# Mutating a nanobody against a Pisolithus ricin B lectin domain-containing protein

Target, the ricin B lectin domain-containing protein from Pisolithus: MAITPGKYRIATALNRERSIGVDPRTNDAHKRVIVVPEDFPIQASLWRVDSTEADGVYLLSVLGADAVDTDAKVFANYGVDSQKWRIGTNSHPDGYFIRRVDNNLTWFLPETTDFTQVELKEHQIGIGKNFLFHFEPLVGDE

Starting nanobody, numbered sequentially along its chain: QVQLQESGGGLVQAGGSLRLSCAASGNPDDLFVMGWYRQAPGKEREFVAAIIKDYGTIYADSVKGRFTISRDNAKNTVYLQMNSLKPEDTAVYYCASRLRRYWGQGTQVTVSS

The predicted pose of the binder on its target:
């Protein structure tokens, strides 16, 4: 199903209590997209989903930086280039996949330990929860 | 929506200093992260610095130690203090908010050798 553009908390389907985001304290212009510790500010895991001209294809940003990939790892980048992501469910109730638009490389989380970086892997037969993410819209407080 | 107005550009000798200002208005969520980009003639626009409200600052390697970004939250104004300017810093400097979705008109900085 299509995601309505707006603000979301992204959580891993491996553990819905664990949020995906960035470390706001680092000064890198190319921040790692990671499992954030629970004591991080909500803004570190507050994503903005923006539509594109193509259905099911979005821009993703956190702390004003766009999600991009380099060497099969996901980063949030303050550079000028944006990257589009295909976001869909394949009718699966346990979450969304987040995939490059030009191939099958899909967001993959190997474990839920704090600071674990999101990787890209080829989507394999059967959708494991490592490839799935929940998009939780704002409800009440941010 | 978001409005961004740069000021403070000009001509300065190498080794000199300039301070750029960006007055901003709009939705606070769209102003949470603000920054500066620059574009030299014949080159692509490049990242210079960003400030994340209440947390920290980010600098491109080429300006670290020479430029300082700061913010006055009461005025919704972001500053770029540029010291030890070099001819390669010559560019149009753009204020930006929410990454690269909102831009100001730009202000010219020219550093003479």
């Amino acid at each position: 199903m299509a995601i309505t553009p707006g603000k979301y908390r992204i959580a891993t389907a491996l553990n819905r209590e664990r949020s995906i985001g960035v470390d706001p304290r680092t000064n890198d212009a190319h921040k790692r997209v990671i499992v954030v510790p629970e004591d991080f500010p909500i803004q570190a895991s507050l994503w903005r989903v923006d539509s594109t001209e193509a259905d099911g294809v979005y821009l993703l940003s956190v702390l004003g930086a766009d999600a991009v990939d380099t060497d099969a790892k996901v980063f949030a980048n303050y550079g000028v280039d944006s990257q589009k992501w295909r976001i869909g469910t394949n009718s699966h109730p346990d979450g969304y996949f987040i995939r490059r638009v030009d191939n099958n490389l899909t967001w993959f989380l190997p474990e839920t330990t704090d600071f674990t970086q999101v990787e890209l892997k080829e989507h394999q037969i059967g959708i494991g929860k490592n490839f799935l993410f929940h998009f939780e819209p704002l409800v009440g407080d941010e | 929506q978001v409005q961004l107005q740069e000021s403070g550009g000009g001509l300065v000798q190498a080794g000199g200093s300039l301070r750029l200002s960006c007055a901003a208005s709009g939705n606070p969520d769209d102003l949470f992260v603000m920054g500066w980009y620059r574009q030299a003639p014949g080159k692509e626009r490049e990242f210079v610095a960003a400030i994340i409200k209440d947390y920290g600052t980010i600098y491109a390697d080429s300006v670290k130690g020479r430029f300082t970004i700061s913010r006055d939250n009461a005025k919704n104004t972001v500053y770029l203090q540029m010291n030890s300017l070099k001819p390669e810093d010559t560019a149009v400097y753009y204020c930006a908010s929410r990454l690269r979705r909102y831009w100001g008109q730009g202000t010219q900085v020219t550093v003479s050798s």

All structures and binding outcomes described here were predicted by computation, and none was measured in an experiment.

## Round 1: Asp29 to Asn

The starting nanobody served as the reference, the best design so far. Its Asp29, in CDR1, had no lasting contact with the target. With Asn there, the complex was predicted to be about as stable as before. The new amide hydrogen-bonded to target Gln43, but an exposed bond may do little more than replace one to water. The mutation was not kept.

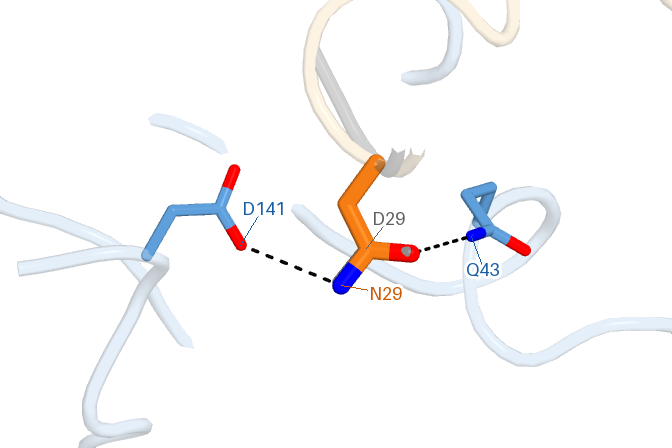
Asp29 to Asn near target Gln43 and Asp141, with the old side chain in gray, the new in orange and target residues in blue. These views use one predicted model apiece and draw its polar contacts as dashes; some don't hold up in repeat predictions, and the text doesn't count them.

## Round 2: Tyr55 to Thr and Arg101 to Pro

Tyr55, in CDR2, lay against target Pro24 and Pro41, while Arg101, in CDR3, had no settled partner. The pair was predicted to be neutral for binding. Thr55 hydrogen-bonded to the backbone of target Pro24 and touched Arg25, perhaps compensating for the missing ring. Pro101 stayed unengaged, and its neighbors lost contacts with target Tyr78 and Gly79. The reference stood.

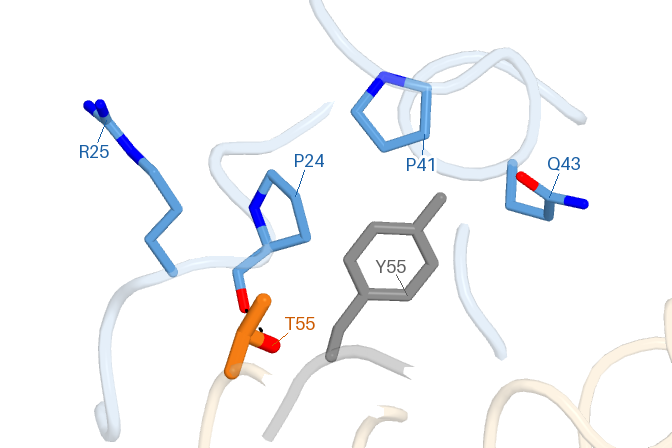
Tyr55 to Thr, with target Pro24, Arg25, Pro41 and Gln43.

## Round 3: Phe32 to Tyr and Thr57 to Arg

Phe32, in CDR1, rested on target Gln43 and Leu63, and Thr57, in CDR2, grazed target Asn27. Introducing both mutations left the predicted affinity about the same. Tyr32 kept both partners and the Arg57 backbone hydrogen-bonded to Asn27, but binder Tyr55 left target Pro41. Gains and losses may have cancelled, and neither mutation was retained.

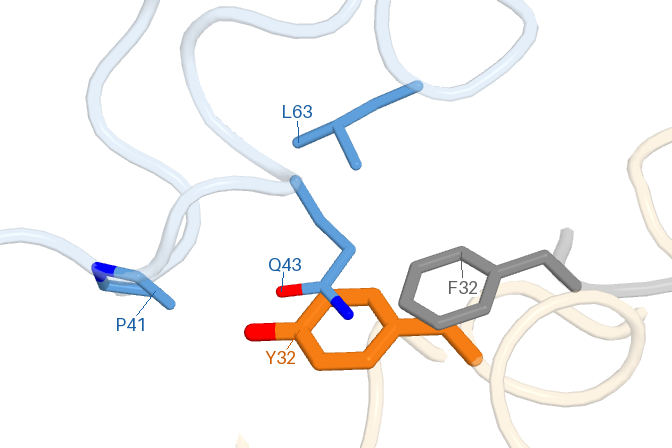
Phe32 to Tyr, with target Pro41, Gln43 and Leu63.

## Round 4: Phe32 to Leu and Arg98 to Asn

Phe32 covered target Gln43 and Leu63, while Arg98, in CDR3, pressed against target Arg48, pairing two positive charges. The computed outcome was a wash. Leu32 reached only Gln43, Asn98 skimmed target Arg48 and Gly64, and binder Arg101 moved against Arg48. Any relief from repulsion may have been spent on poorer packing. The reference was unchanged.

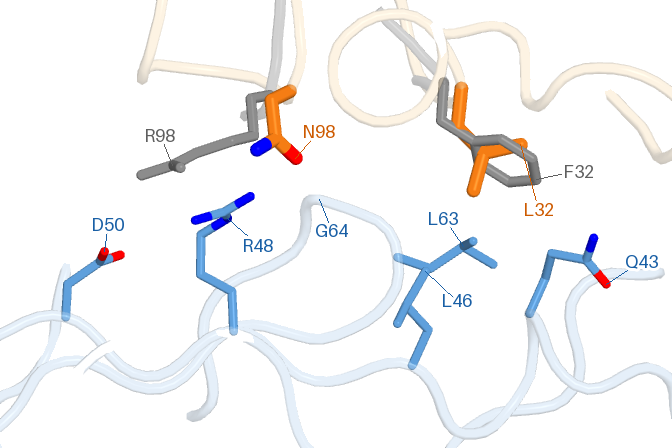
Phe32 to Leu and Arg98 to Asn, with target Gln43, Arg48, Leu63 and Gly64.

## Round 5: Ile58 to Thr

Ile58, in CDR2, fitted against target Asn27, Ala29 and Tyr78. The mutant was predicted to bind worse than the reference. Thr58 still touched Ala29 and Tyr78, and exchanged Asn27 for Asp28. Being smaller and more polar, it probably made a poorer cover for the methyl group and aromatic ring. Ile58 was retained.

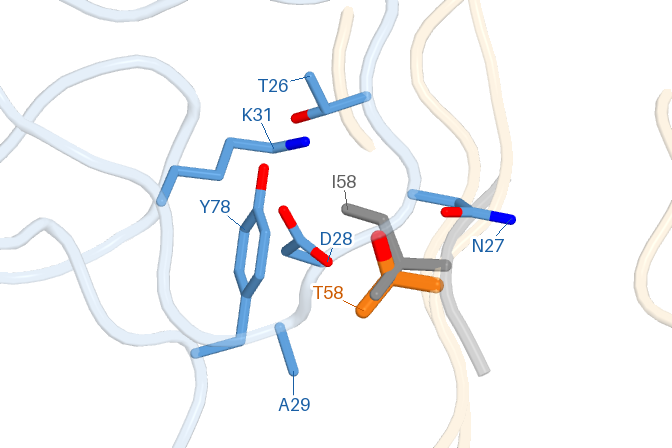
Ile58 to Thr, with target Asn27, Asp28, Ala29 and Tyr78.

## Round 6: Tyr55 to Trp

The ring of Tyr55 contacted target Pro24 and Pro41. In predicted binding, the Trp mutant roughly matched the reference. Its indole met the same two prolines. Aromatic faces pack well on proline rings, but the larger ring apparently found little extra to cover, and Tyr55 stayed.

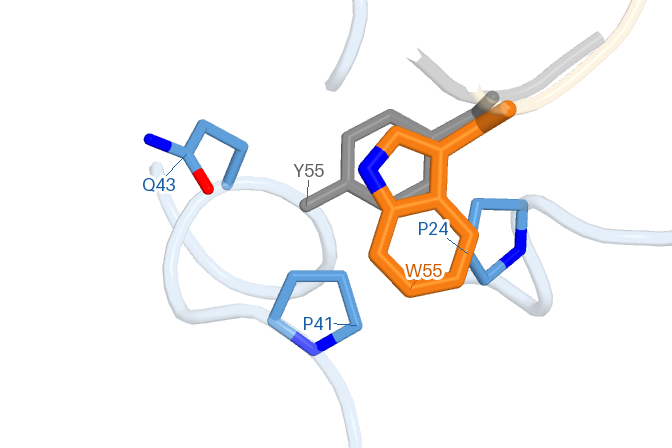
Tyr55 to Trp, with target Pro24, Pro41 and Gln43.

## Round 7: Tyr55 to Pro and Ile58 to Phe

These CDR2 residues met separate patches of the target, Tyr55 the two prolines and Ile58 the surface of Asn27, Ala29 and Tyr78. With both mutations, the complex was predicted to be far less stable. No reliable binding arrangement emerged, so contacts could not explain the result. Proline may have distorted the loop, or phenylalanine may have been too bulky. Both were discarded.

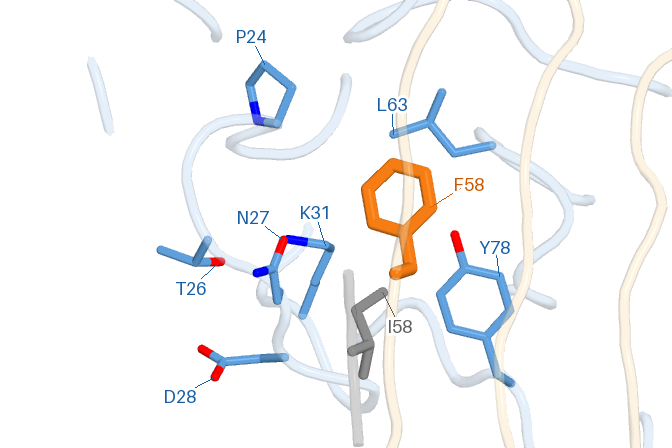
Ile58 to Phe, with target Asn27, Asp28, Lys31 and Tyr78.

## Round 8: Arg98 to Lys and Arg100 to Thr

Arg98 sat against the like-charged target Arg48. Arg100, also in CDR3, formed a salt bridge with target Asp66, hydrogen-bonded to the backbone of Gly79 and Val80, and packed against Val80. The pair was predicted to benefit binding, and it became the new reference.

Lys98 left Arg48, hydrogen-bonded to the backbone of target Gly64, and lay against Gly64 and Tyr78. Thr100 had no persistent contact, and binder Leu99 shifted from target Tyr78 to Leu63. Easing charge repulsion while repacking the loop may have outweighed the lost salt bridge, although neither mutation could be credited alone.

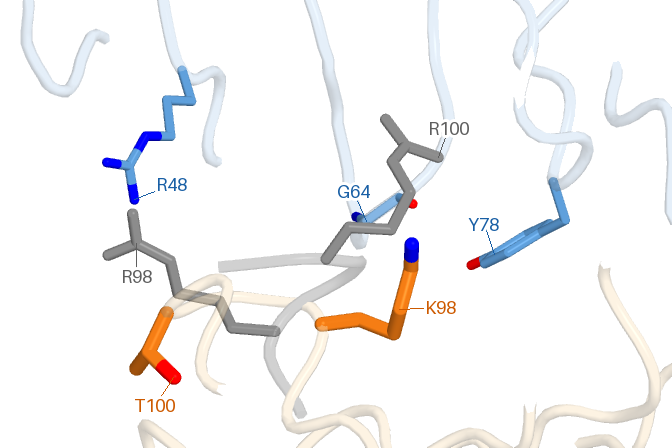
Arg98 to Lys and Arg100 to Thr, with target Arg48, Gly64 and Tyr78.

## Round 9: Tyr55 to Leu and Gly56 to Arg

In the new reference, Tyr55 spanned target Pro24, Arg25 and Pro41, and Gly56 made a backbone-to-backbone hydrogen bond with Pro24. Introducing the mutations sharply lowered the predicted affinity. Leu55 disengaged, Arg56 only brushed Pro24, and hydrogen bonds from binder Thr57 and Lys98 disappeared. The close approach of CDR2 may have depended on glycine's small size, the ring, or both. The pair was dropped.

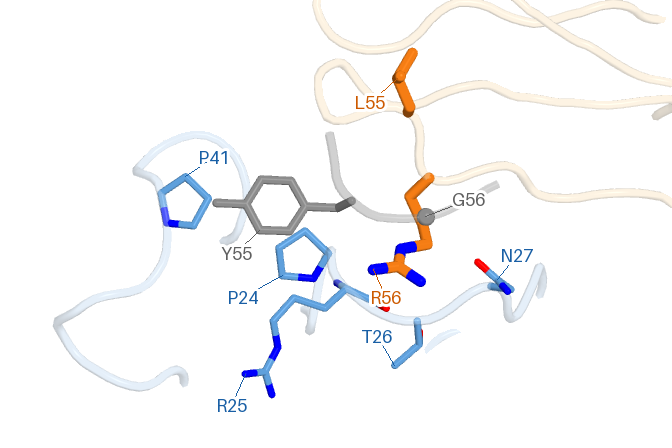
Tyr55 to Leu and Gly56 to Arg, with target Pro24, Arg25 and Pro41.

## Round 10: Ile52 to Tyr

Ile52, in CDR2, nestled against target Pro24 and Leu63. The computed outcome was a large loss. Tyr52 kept both partners and even hydrogen-bonded to the Pro24 backbone. However, binder Tyr55 moved from target Arg25 toward Gln43, and the hydrogen bonds of binder Thr57 and Lys98 again vanished. The bulky ring probably forced its surroundings to rearrange, so Ile52 remained.

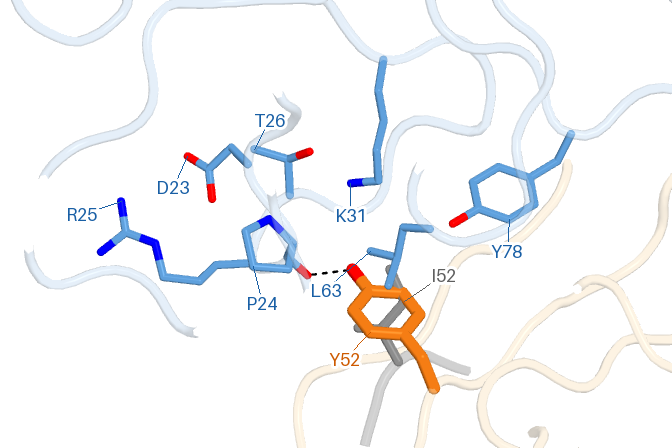
Ile52 to Tyr, with target Pro24, Arg25, Leu63 and Tyr78.

## Round 11: Ile52 to Phe and Tyr55 to Leu

Both original residues touched target Pro24, with Ile52 also reaching Leu63 and Tyr55 reaching Arg25 and Pro41. The double mutant was predicted to bind far worse. Phe52 lay against target Leu63 and Tyr78, while Leu55 scarcely met the prolines. This was consistent with crowding by a ring at position 52, though Leu55 could have shared the blame. The reference held.

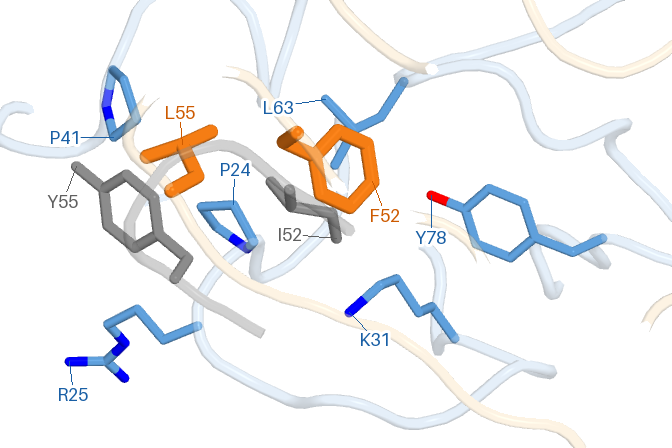
Ile52 to Phe and Tyr55 to Leu, with target Pro24, Pro41, Leu63 and Tyr78.

## Round 12: Leu99 to Phe

Leu99, in CDR3, contacted target Gln43 and Leu63. The mutant underperformed the reference in predicted binding. Phe99 retained only Leu63, which suggested that a flat ring fitted this spot less well than a branched aliphatic chain. Leu99 was kept.

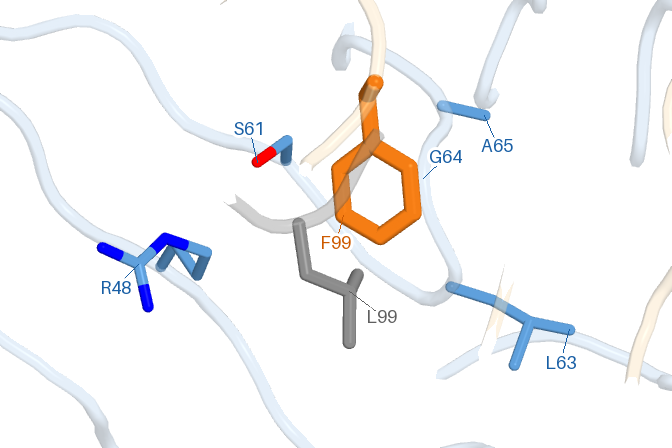
Leu99 to Phe, with target Arg48, Ser61, Leu63 and Gly64.

## Round 13: Ala50 to Arg and Tyr55 to Phe

Ala50, in CDR2, had no regular target partner, whereas Tyr55 lay across target Pro24, Arg25 and Pro41. The mutated complex was predicted to be much less stable, and no trustworthy arrangement was found from which to read contacts. Since position 55 had tolerated Trp and Thr, crowding by the long, charged Arg50 seemed the likelier cause, but it was not tested alone. Neither mutation was carried forward.

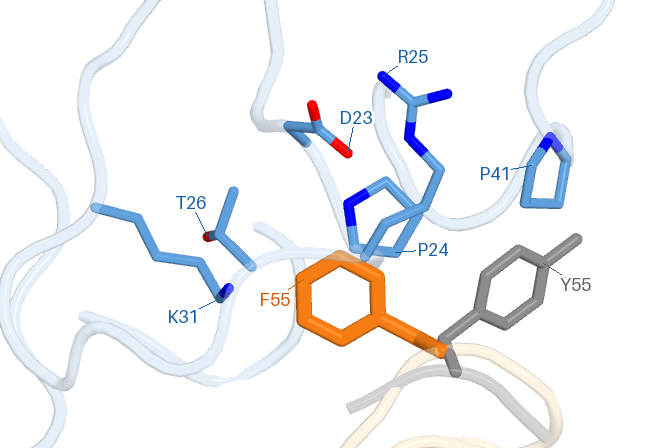
Tyr55 to Phe, overlaid on the reference pose, with target Pro24, Arg25 and Pro41.

## Round 14: Phe32 to Tyr

Phe32 now touched target Pro41, Gln43 and Leu63. Made alone in this reference, the mutation was predicted to benefit binding, and it was adopted. Tyr32 kept Gln43 and Leu63, and the backbone of binder Thr100 gained a hydrogen bond to target Arg48, while binder Thr57 and Lys98 each lost one. These contacts did not clearly explain the gain. The contrast with round 3 suggested that the effect depended on the accompanying mutations.

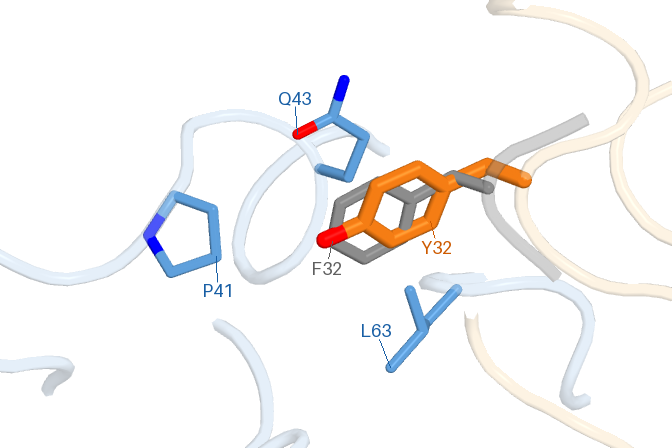
Phe32 to Tyr, with target Pro41, Gln43 and Leu63.

## Round 15: Asp30 to Glu

Asp30, in CDR1, lightly touched target Lys7. Introducing Glu left the predicted affinity essentially unchanged. The longer side chain formed no lasting contact, so this position probably contributed little with either acid. Asp30 stayed.

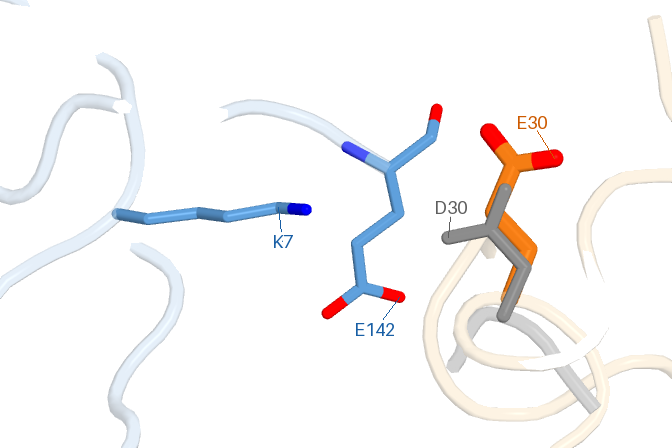
Asp30 to Glu, with target Lys7 and Glu142.

## Round 16: Val33 to Thr and Leu99 to Gly

Val33, in CDR1, and Leu99 both packed against target Leu63, and the Leu99 backbone hydrogen-bonded to target Arg48. The computed outcome was a loss. The nanobody shifted, leaving Thr33 against target Gly64 and Gly99 just brushing it, while binder Tyr32 lost Gln43 and Leu63. New contacts, including a salt bridge from binder Asp29 to target Lys7, apparently could not replace the hydrophobic cluster around Leu63. Both mutations were rejected.

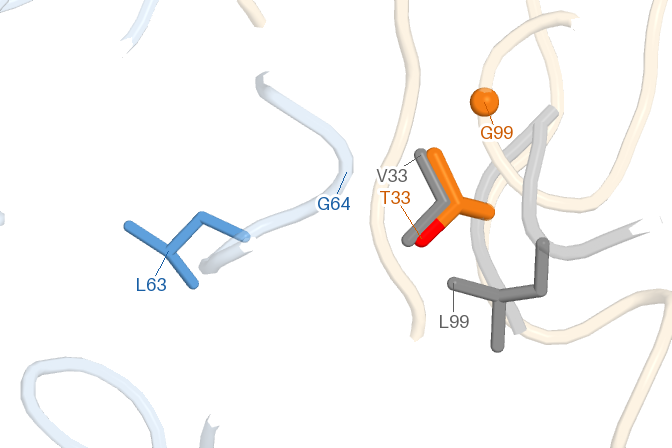
Val33 to Thr and Leu99 to Gly, with target Leu63 and Gly64.

## The final design

The best design carried Phe32 to Tyr, Arg98 to Lys and Arg100 to Thr. It had a confidently modelled interface and was predicted to bind far better than the starting nanobody.

Final sequence: QVQLQESGGGLVQAGGSLRLSCAASGNPDDLYVMGWYRQAPGKEREFVAAIIKDYGTIYADSVKGRFTISRDNAKNTVYLQMNSLKPEDTAVYYCASKLTRYWGQGTQVTVSS

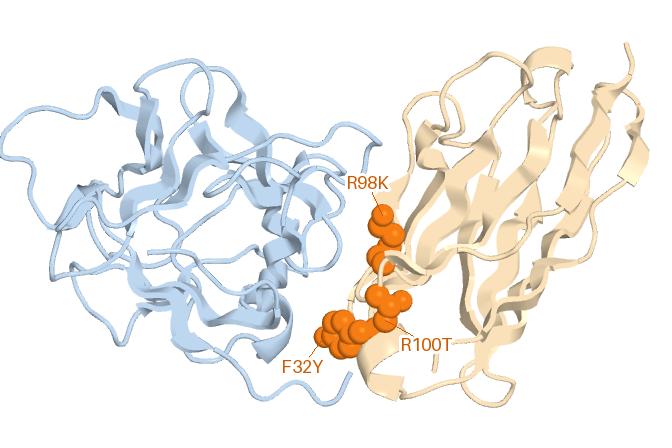
The final complex, with the target in pale blue, the binder in pale orange and the mutated side chains as orange spheres.

## What the target wants from a binder

The predictions favored a hydrophobic cluster around target Leu63, supplied by binder Tyr32, Val33, Ile52 and Leu99. Target Tyr78 was a second anchor, covered by binder Ile58 and framework Phe47, with framework Tyr37 hydrogen-bonded to its backbone. Binder Tyr55 covered target Pro24 and Pro41, and Trp had served about equally well there.

Near target Arg48, the predictions favored Lys98 and Thr100 together over the original arginines. In the final model, the backbone of binder Leu99 and Thr100 hydrogen-bonded to Arg48. Binder Arg101 also lay close to that like charge, but formed salt bridges with target Asp50 and Asp66 and a hydrogen bond to Ser61.

The predictions disfavored aromatic rings at binder positions 52 and 99, Thr at 58, and stripping nonpolar side chains away from target Leu63. Large residues at binder positions 50, 56 and 58, and Leu or Pro at 55, were suspect, though seen only in paired mutations. Overall, the models favored preserving a snug aliphatic fit over adding bulk or peripheral hydrogen bonds.